# Mutating a minibinder against a sigma-70 region 4 protein

The target is an RNA polymerase sigma-70 region 4 domain-containing protein from Planctomycetaceae.

Target sequence: MNIESISTTLIQRASQGDRAASNRLMELSAWLLHRMTNRIVYNKEDVEDVVQEALAAVFKIISNSELRLKHGRHSYIKLLKTCLRNIAANHIRKKQIHSPGGTDNLIHIHNLIDENIETVEEKRDIAEGVIEFAGLTDQEKQVLRLIFLSGKSTREISAELDKTAANIRQIQSRALRKIRDLLGEDL

Starting binder: MKKKSKEEFEKYAKELMEKGKSDEEALEFLSEAQDEAEEEFEGEELEELRSFFFFLALLYLISRR

Co-folded model of the target and the binder:
């Protein structure tokens, strides 16, 4: 089993209450959580405890339809990673009460969970989310989507929107800068 | 004639953008790479490259501010 087995359709069916989809998603998610947890928790009995706790947290969240897993597989994988990070941090914190260096262990675990493996679908979902929620004008969203999600040439966009190539690039540049200003506030 | 793999194309696009002396020039170079990718790739590889170009522009140009 691997991350490729968790599809947007499976997640959507599970969030809508399809029992067979929910059982399958739980099996795949348990497998993925075991794989991730084995890299950060050394005691095998603790691995099982962390995985079961993370899985319960994830399924509690996806049962809440207000979270809108409409961003699909990316949102779900990010949810798995977030739940695992929180559960593992709590596990390490418990040991920190009796062990020096617990803060260094939390940093190490955080880095391991943030390892950079992204699928094609995951990257597209992130891009769609960034464009949608960055506070862009409708024109700015349209230009970025045509360029980066639809793969339109400047000539095609110029004709479709009745704008010069220079104007399109100005809109693109402003939109990207707005995204940077929003995201860079946290850096 | 030699075709670039997806990975070689990603490196090529990054190096091409780095030659840009302004955001506008770097985006023009990226646009040229994007047009080439639309001609040379299809299916899943092309879809991944489209997303790659967005994140390349976001991370590279925006971080050069």
């Amino acid at each position: 089993m691997n991350i490729e087995s968790i599809s947007t359709t499976l997640i959507q069916r599970a969030s809508q209450g399809d029992r067979a989809a929910s059982n399958r998603l739980m099996e795949l998610s348990a497998w993925l959580l075991h794989r991730m947890t084995n890299r950060i928790v050394y005691n095998k009995e603790d691995v099982e405890d962390v995985v079961q706790e993370a899985l319960a947290a994830v399924f509690k969240i996806i049962s809440n339809s207000e979270l809108r897993l409409k961003h699909g597989r990316h949102s779900y994988i990010k949810l798995l990673k977030t739940c695992l990070r929180n559960i593992a941090a709590n596990h390490i914190r418990k040991k920190q009460i009796h062990s020096p260096g617990g803060t260094d262990n939390l940093i190490h675990i955080h880095n391991l969970i943030d390892e950079n493996i992204e699928t094609v679908e995951e990257k597209r979902d992130i891009a769609e989310g960034v464009i949608e929620f960055a506070g862009l004008t409708d024109q700015e969203k349209q230009v970025l989507r045509l360029i980066f999600l639809s793969g339109k040439s400047t000539r095609e966009i110029s004709a479709e929107l009745d704008k010069t190539a220079a104007n399109i690039r100005q809109i693109q540049s402003r939109a990207l800068r707005k995204i940077r200003d929003l995201l860079g506030e946290d850096l | 004639m030699k075709k670039k793999s997806k990975e070689e194309f990603e490196k090529y696009a990054k190096e091409l953008m780095e030659k840009g002396k302004s955001d506008e020039e770097a985006l023009e170079f990226l646009s040229e790479a994007q047009d080439e990718a639309e001609e040379e790739f299809e299916g899943e590889e092309l879809e991944e490259l489209r997303s790659f170009f967005f994140f390349l522009a976001l991370l590279y140009l925006i971080s050069r501010r």

All structures and binding effects described here are computed, not measured.

## 1. Leucine in place of Phe54

The binder's Phe54, on its third helix, nestles among the target's Ala127, Val130, Ile131, Phe148, Leu176 and Ile179. Relative to the starting design, leucine here makes a far poorer predicted binder, and it is dropped.

The mutant cannot be placed reliably on the target. Leucine is hydrophobic too, but probably too small to fill this pocket.

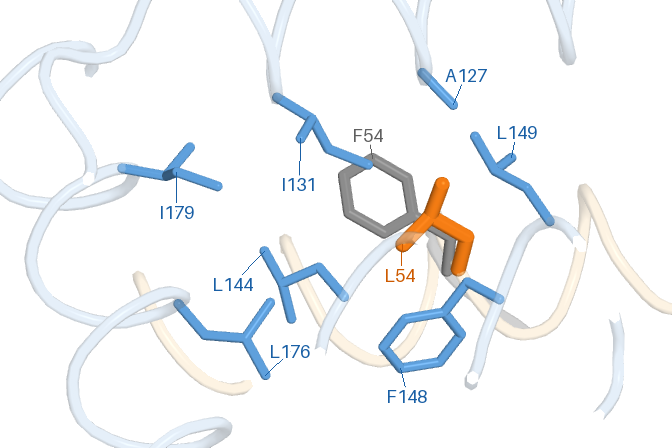
Leucine (orange) in place of Phe54 (gray), overlaid on the earlier pose, with the target's Ala127, Ile131, Phe148 and Leu176 in blue. Throughout, dashed lines are the polar contacts of just the one model drawn; the description keeps to bonds found in a majority of the models.

## 2. Isoleucine in place of Ser51

One helical turn away, the binder's Ser51 touches the target's Lys123. The isoleucine mutant is predicted to bind much more strongly and becomes the best design so far.

Ile51 reaches the target's Arg124 and Ala127 as well as Lys123. Lysine and arginine have long hydrocarbon stems beneath their charged tips, and isoleucine likely buries these better than a small, polar serine can.

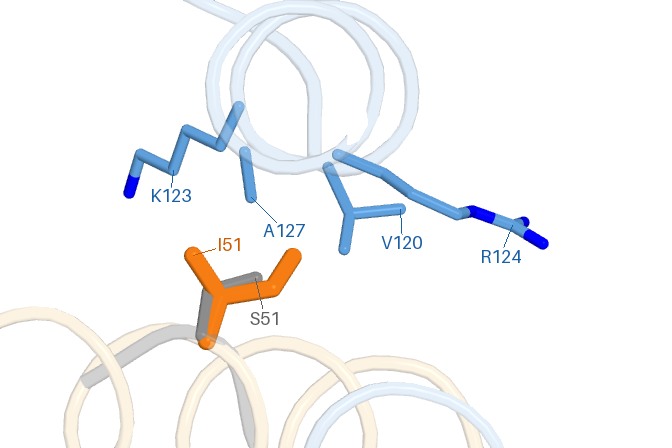
Isoleucine in place of Ser51, with the old binder overlaid on the new pose, near the target's Lys123, Arg124 and Ala127.

## 3. Phenylalanine in place of Leu27, lysine in place of Phe29, leucine in place of Ile62

The binder's Leu27, on its second helix, meets the target's Gln172 and Ser173, and Ile62 meets its Arg180. Phe29 has no lasting partner. This mutant is expected to engage the target about as tightly as the best design so far, and is not kept.

Phe27 lies against the target's Leu176 instead, Leu62 retains Arg180, and Lys29 stays free. The mutations seem to exchange comparable contacts.

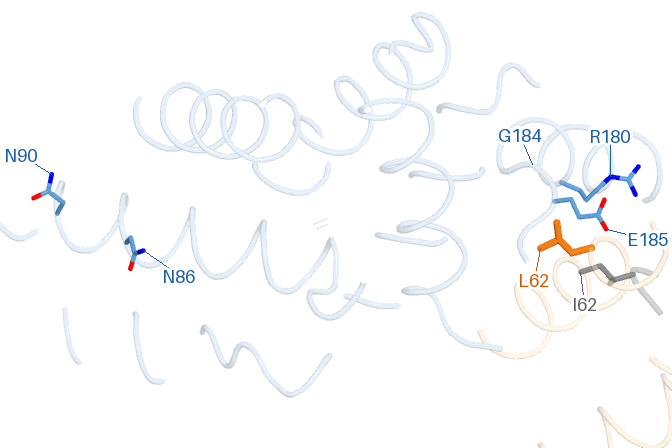
Leucine in place of Ile62, near the target's Arg180 and Gly184.

## 4. Tyrosine in place of Leu59

The binder's Leu59, on the third helix, has no consistent contact with the target. With tyrosine here, predicted binding is about as strong as before, so leucine stays.

The ring reaches the target's Met1, but touching a chain end, often a mobile region, may be worth little.

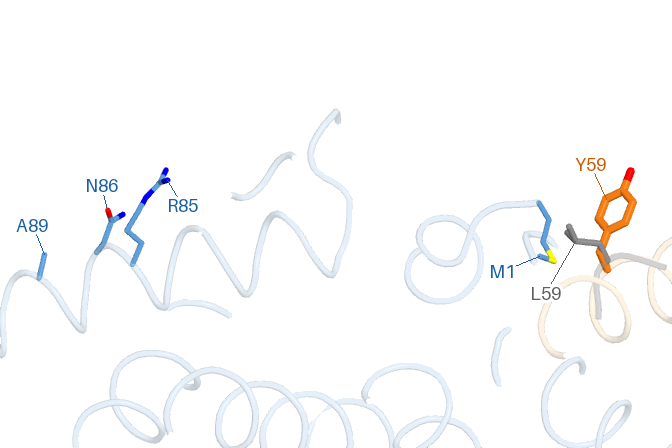
Tyrosine in place of Leu59, near the target's Met1, Arg85 and Asn86.

## 5. Glutamine in place of Arg65

The binder's last residue, Arg65, rests against the target's Arg180, bringing like charges together. Glutamine yields a roughly equivalent binder in the prediction and is not adopted.

Gln65 keeps the contact without the repulsion, while the binder's Glu48 loses a salt bridge to the target's Lys123. These effects may cancel, or both may be small.

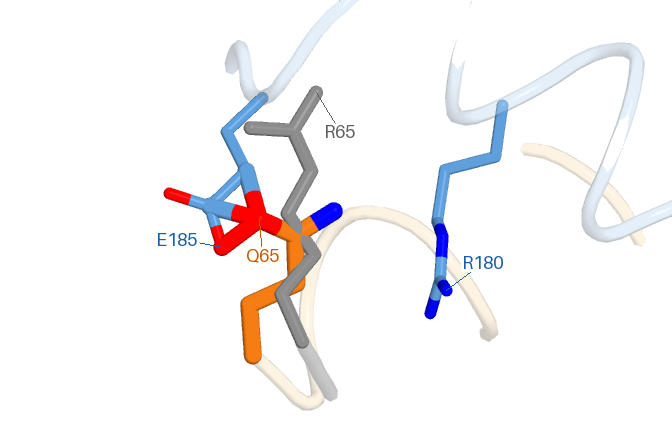
Glutamine in place of Arg65, with the old binder overlaid on the new pose, near the target's Arg180 and Glu185.

## 6. Glutamate in place of Gln34

The binder's Gln34, on the second helix, hydrogen-bonds to the backbone of the target's Ile147. The glutamate mutant is predicted to bind far less strongly and is discarded.

Glu34 only grazes the target's Ile147 and Phe148, and the binder's Glu38, Glu44 and Glu48 lose contacts. Glutamine can donate a hydrogen bond to a backbone carbonyl, whereas charged glutamate cannot, which plausibly explains the loss in this pose.

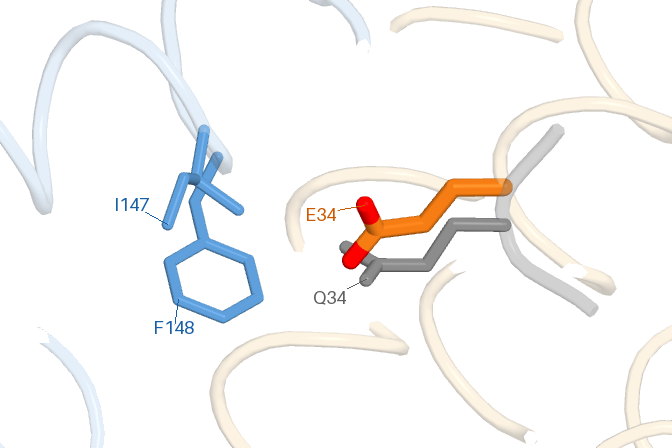
Glutamate in place of Gln34, near the target's Ile147 and Phe148.

## 7. Tyrosine in place of Lys14, lysine in place of Glu47, arginine in place of Phe53

The binder's Glu47 forms a salt bridge with the target's Arg124, and Phe53 leans on its Phe148. Lys14, on the first helix, is unengaged. In the model, this mutant holds the target far less tightly than the best design so far, which stands.

Tyr14 finds no partner, and Lys47 gives up the bridge, merely brushing the target's Val120. Arg53 keeps Phe148 and bonds to the target's Ile147 backbone, but the binder's Leu30 and Phe54 each lose a hydrophobic contact. Charge reversal and disturbed packing are both plausible causes.

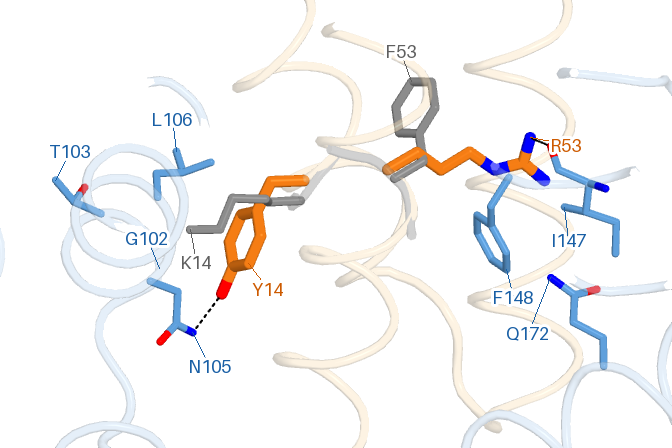
Arginine in place of Phe53 and tyrosine in place of Lys14, with the target's Leu106, Ile147 and Phe148.

## 8. Lysine in place of Arg50, leucine in place of Ile51, serine in place of Phe54

The binder's Arg50 touches the target's Ser150 and Gly151, Ile51 covers its Lys123, Arg124 and Ala127, and Phe54 fills the hydrophobic pocket. Following these mutations, predicted binding is much weaker, and none is retained.

No dependable pose emerges. Serine would leave the pocket emptier than leucine does, making it the main suspect, though the other mutations may contribute.

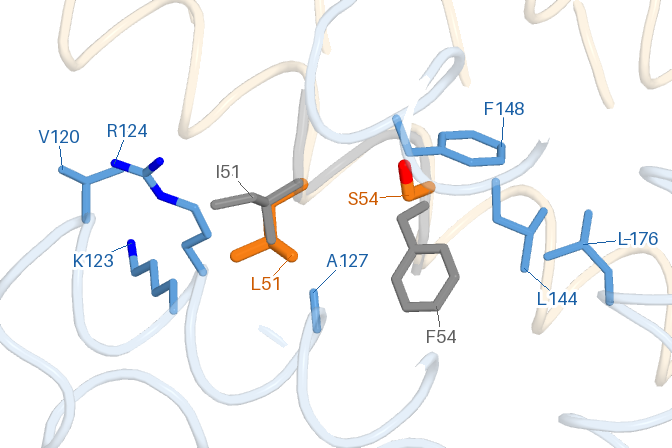
Serine in place of Phe54 and leucine in place of Ile51, overlaid on the earlier pose, near the target's Lys123, Ala127 and Phe148.

## 9. Glutamate in place of Lys11

The binder's Lys11, on the first helix, makes no sustained contact with the target. Glutamate gives an essentially equivalent predicted binder and is set aside.

Glu11 is equally unengaged, which probably explains why reversing the charge matters so little.

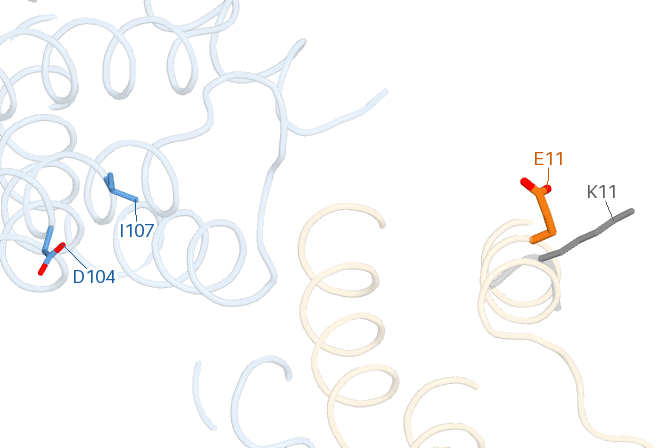
Glutamate in place of Lys11, with the target's Asp104 and Ile107.

## 10. Arginine in place of Lys14, threonine in place of Glu48, leucine in place of Phe55

The binder's Glu48 touches the target's Val120 and pairs with its Lys123, while Phe55 sits against its Ile126 and Ala127. Lys14 is free. This mutant is computed to bind far less strongly and is dropped.

The pose shifts. Arg14 stays free, Thr48 keeps only Val120, and Leu55 meets Lys123 instead of the hydrophobic pair. Since mutant 5 loses the same salt bridge without evident cost, the missing ring is the likelier cause, though it is not tested alone.

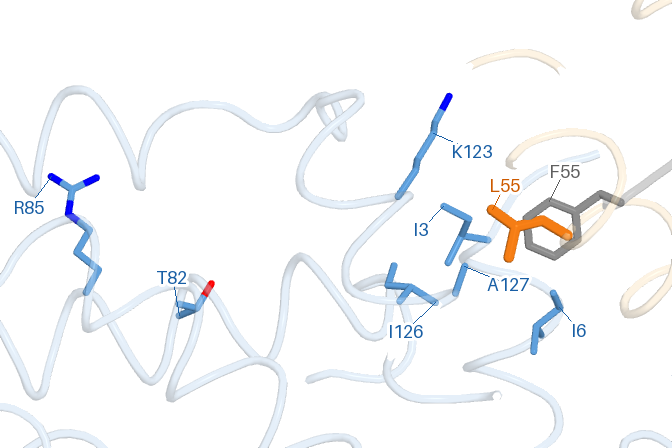
Leucine in place of Phe55, near the target's Lys123, Ile126 and Ala127.

## 11. Methionine in place of Glu48, isoleucine in place of Phe52, methionine in place of Leu61

The binder's Glu48 contacts the target's Val120 and Lys123. Leu61 touches the target's Leu176 and bonds through its backbone to Arg180, while Phe52 has no regular partner. The mutant is expected to engage about as tightly as the best design so far, and is not kept.

Met48 lies along both former partners, Ile52 skims the target's Ile113, and Met61 spans its Ser173, Leu176 and Arg180. The binder's Glu24 also gains polar contacts. These gains may simply offset the lost bonds.

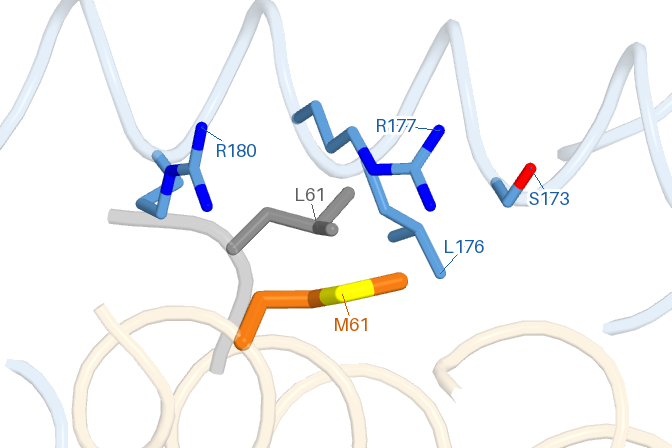
Methionine in place of Leu61, near the target's Ser173, Leu176 and Arg180.

## 12. Methionine in place of Gln34

The binder's Gln34 still hydrogen-bonds to the target's Ile147 backbone. With methionine here, the binder is predicted to bind more weakly, so glutamine stays.

Met34 rests against the target's Ile147 and Phe148 but cannot donate the bond. The loss is milder than with glutamate, perhaps because methionine offers some packing and no charge.

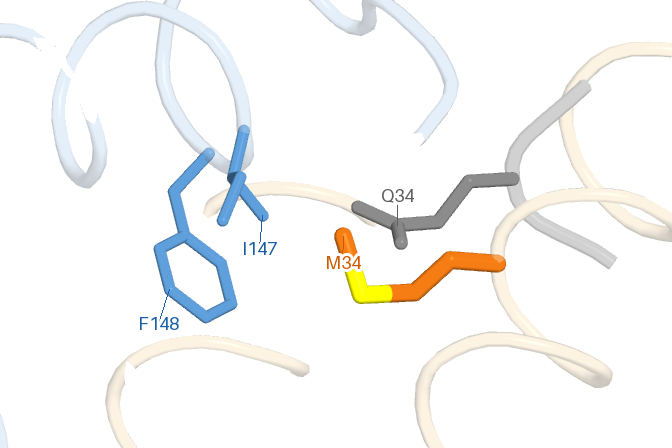
Methionine in place of Gln34, near the target's Ile147 and Phe148.

## 13. Threonine in place of Leu58

The binder's Leu58, a turn beyond Phe54, contacts the target's Leu176 and Ile179. Threonine makes a comparable predicted binder and is not carried forward.

Thr58 retains Ile179, and the binder's Ala57 picks up Leu176. That compensation may be why a smaller side chain is tolerated.

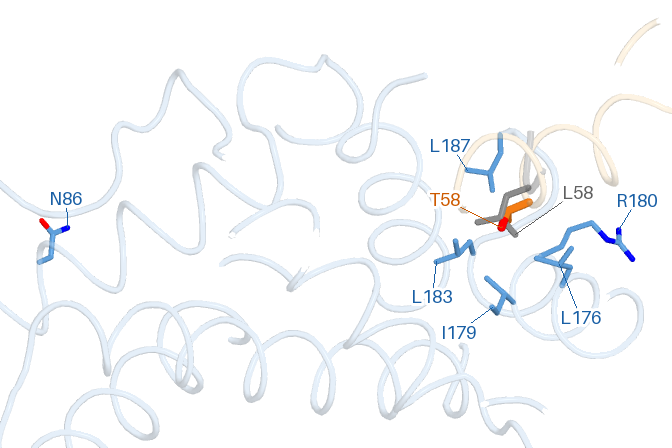
Threonine in place of Leu58, near the target's Leu176 and Ile179.

## 14. Aspartate in place of Glu38, arginine in place of Glu48, methionine in place of Phe54

The binder's Glu38 touches the target's Gly151, Glu48 pairs with its Lys123, and Phe54 occupies the pocket. The mutant is predicted to bind much less strongly and is discarded.

The model cannot settle on a pose. Flexible methionine probably substitutes poorly for a broad, flat ring, and Arg48 could repel Lys123, but their effects cannot be separated.

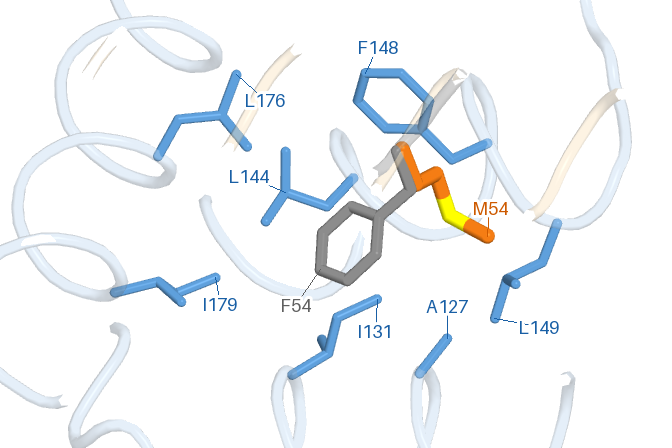
Methionine in place of Phe54, overlaid on the earlier pose, among the target's Ala127, Ile131, Phe148 and Leu176.

## 15. Phenylalanine in place of Leu27, tyrosine in place of Ser31, tyrosine in place of Leu59

The binder's Leu27 meets the target's Gln172 and Ser173, Ser31 hydrogen-bonds to its Thr154, and Leu59 is free. In the prediction, this mutant engages more tightly than the best design so far, and replaces it.

The pose shifts. Phe27 covers the target's Ser173, Leu176 and Arg177. Tyr31 lies along the target's Arg169 and bonds to its backbone, while Tyr59 settles among its Leu106, Ile109, His110 and Ile113. The binder's Lys14, Asp23 and Asp35 gain salt bridges to the target's Asp114, Arg180 and Arg169, respectively, though some other contacts disappear.

Phe27 and Tyr59 bring no gain in mutants 3 and 4, so Tyr31 or the combination may be responsible.

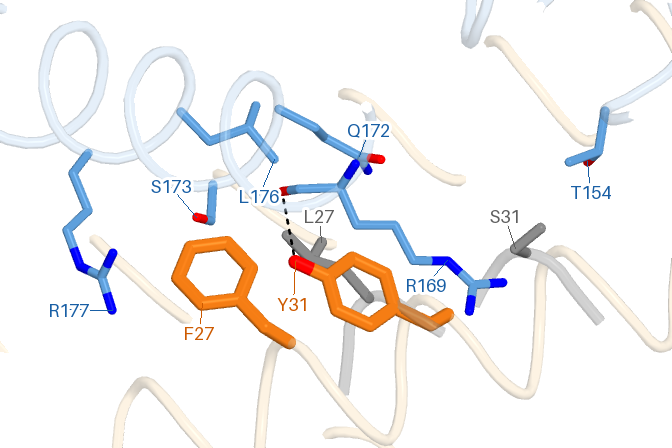
Phenylalanine in place of Leu27 and tyrosine in place of Ser31, near the target's Arg169, Ser173, Leu176 and Arg177.

## 16. Glutamate in place of Gln34, aspartate in place of Glu38, methionine in place of Tyr60

The binder's Gln34 now only brushes the target's Ile147, Phe148 and Gln172. Glu38 touches the target's Ser153 and hydrogen-bonds to its Thr154, while Tyr60 is unengaged. Following these mutations, predicted binding is about as strong as before, and they are not kept.

Glu34 bonds to Gln172, Asp38 preserves the Thr154 bonds, and Met60 stays free. Glutamate may be tolerated here, unlike in mutant 6, because position 34 no longer has a backbone bond to lose.

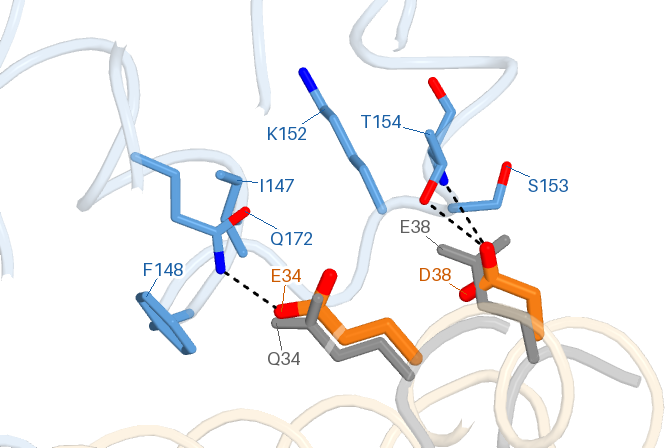
Aspartate in place of Glu38 and glutamate in place of Gln34, near the target's Ser153, Thr154 and Gln172.

## 17. Isoleucine in place of Lys6, aspartate in place of Glu38, glutamine in place of Arg65

The binder's Glu38 holds the target's Ser153 and Thr154, while Lys6 and Arg65 have no stable partners in this pose. Together, the mutations make a better predicted binder, and all are kept.

Ile6 stays free, Asp38 maintains the hydrogen bonds, and Gln65 reaches the target's Arg180. The binder's Gln34 gains a bond to the target's Gln172, and Glu47 pairs with its Arg124. Asp38 and Gln65 each appear earlier without a gain, and the contacts do not single out a cause.

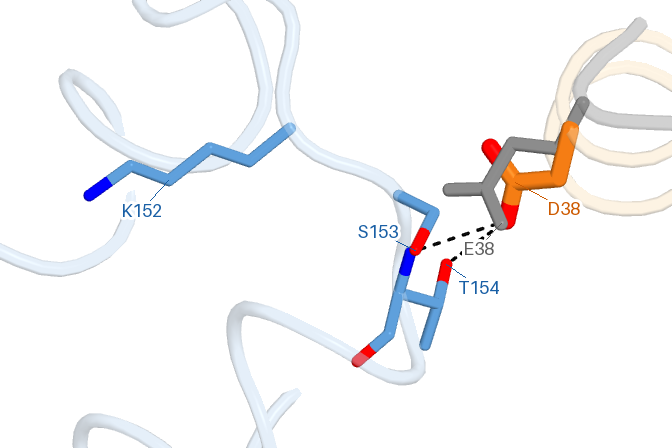
Aspartate in place of Glu38, near the target's Lys152, Ser153 and Thr154.

## What this target wants

Mutant 17 is the best design overall, predicted to bind far better than the start. It carries Ile6, Phe27, Tyr31, Asp38, Ile51, Tyr59 and Gln65.

Final binder: MKKKSIEEFEKYAKELMEKGKSDEEAFEFLYEAQDEADEEFEGEELEELRIFFFFLALYYLISRQ

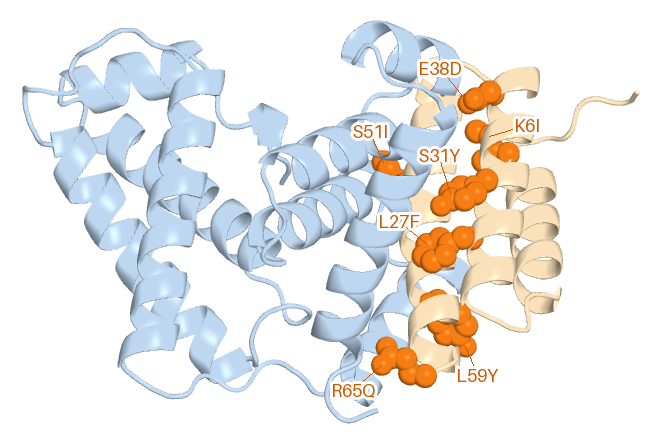
The final complex, with the target pale blue, the binder pale orange and the mutated side chains as orange spheres.

The predictions favor a hydrophobic face on the binder's third helix: phenylalanine at 54 in the pocket around the target's Phe148, isoleucine at 51 over the stems of its Lys123 and Arg124, and probably a ring at 55. Aromatic residues at binder positions 27, 31 and 59 extend the interface as a group.

Around this core, the predicted interface has acidic binder residues at 23, 35 and 47 facing target arginines, and a hydrogen-bond acceptor at 38 facing the target's Thr154. Binder position 34 favors glutamine whenever it bonds to the target's Ile147 backbone.

Above all, the predictions argue against shrinking the binder's Phe54. Less certainly, they disfavor replacing its Phe55 with leucine or putting positive charges at its positions 47 and 53.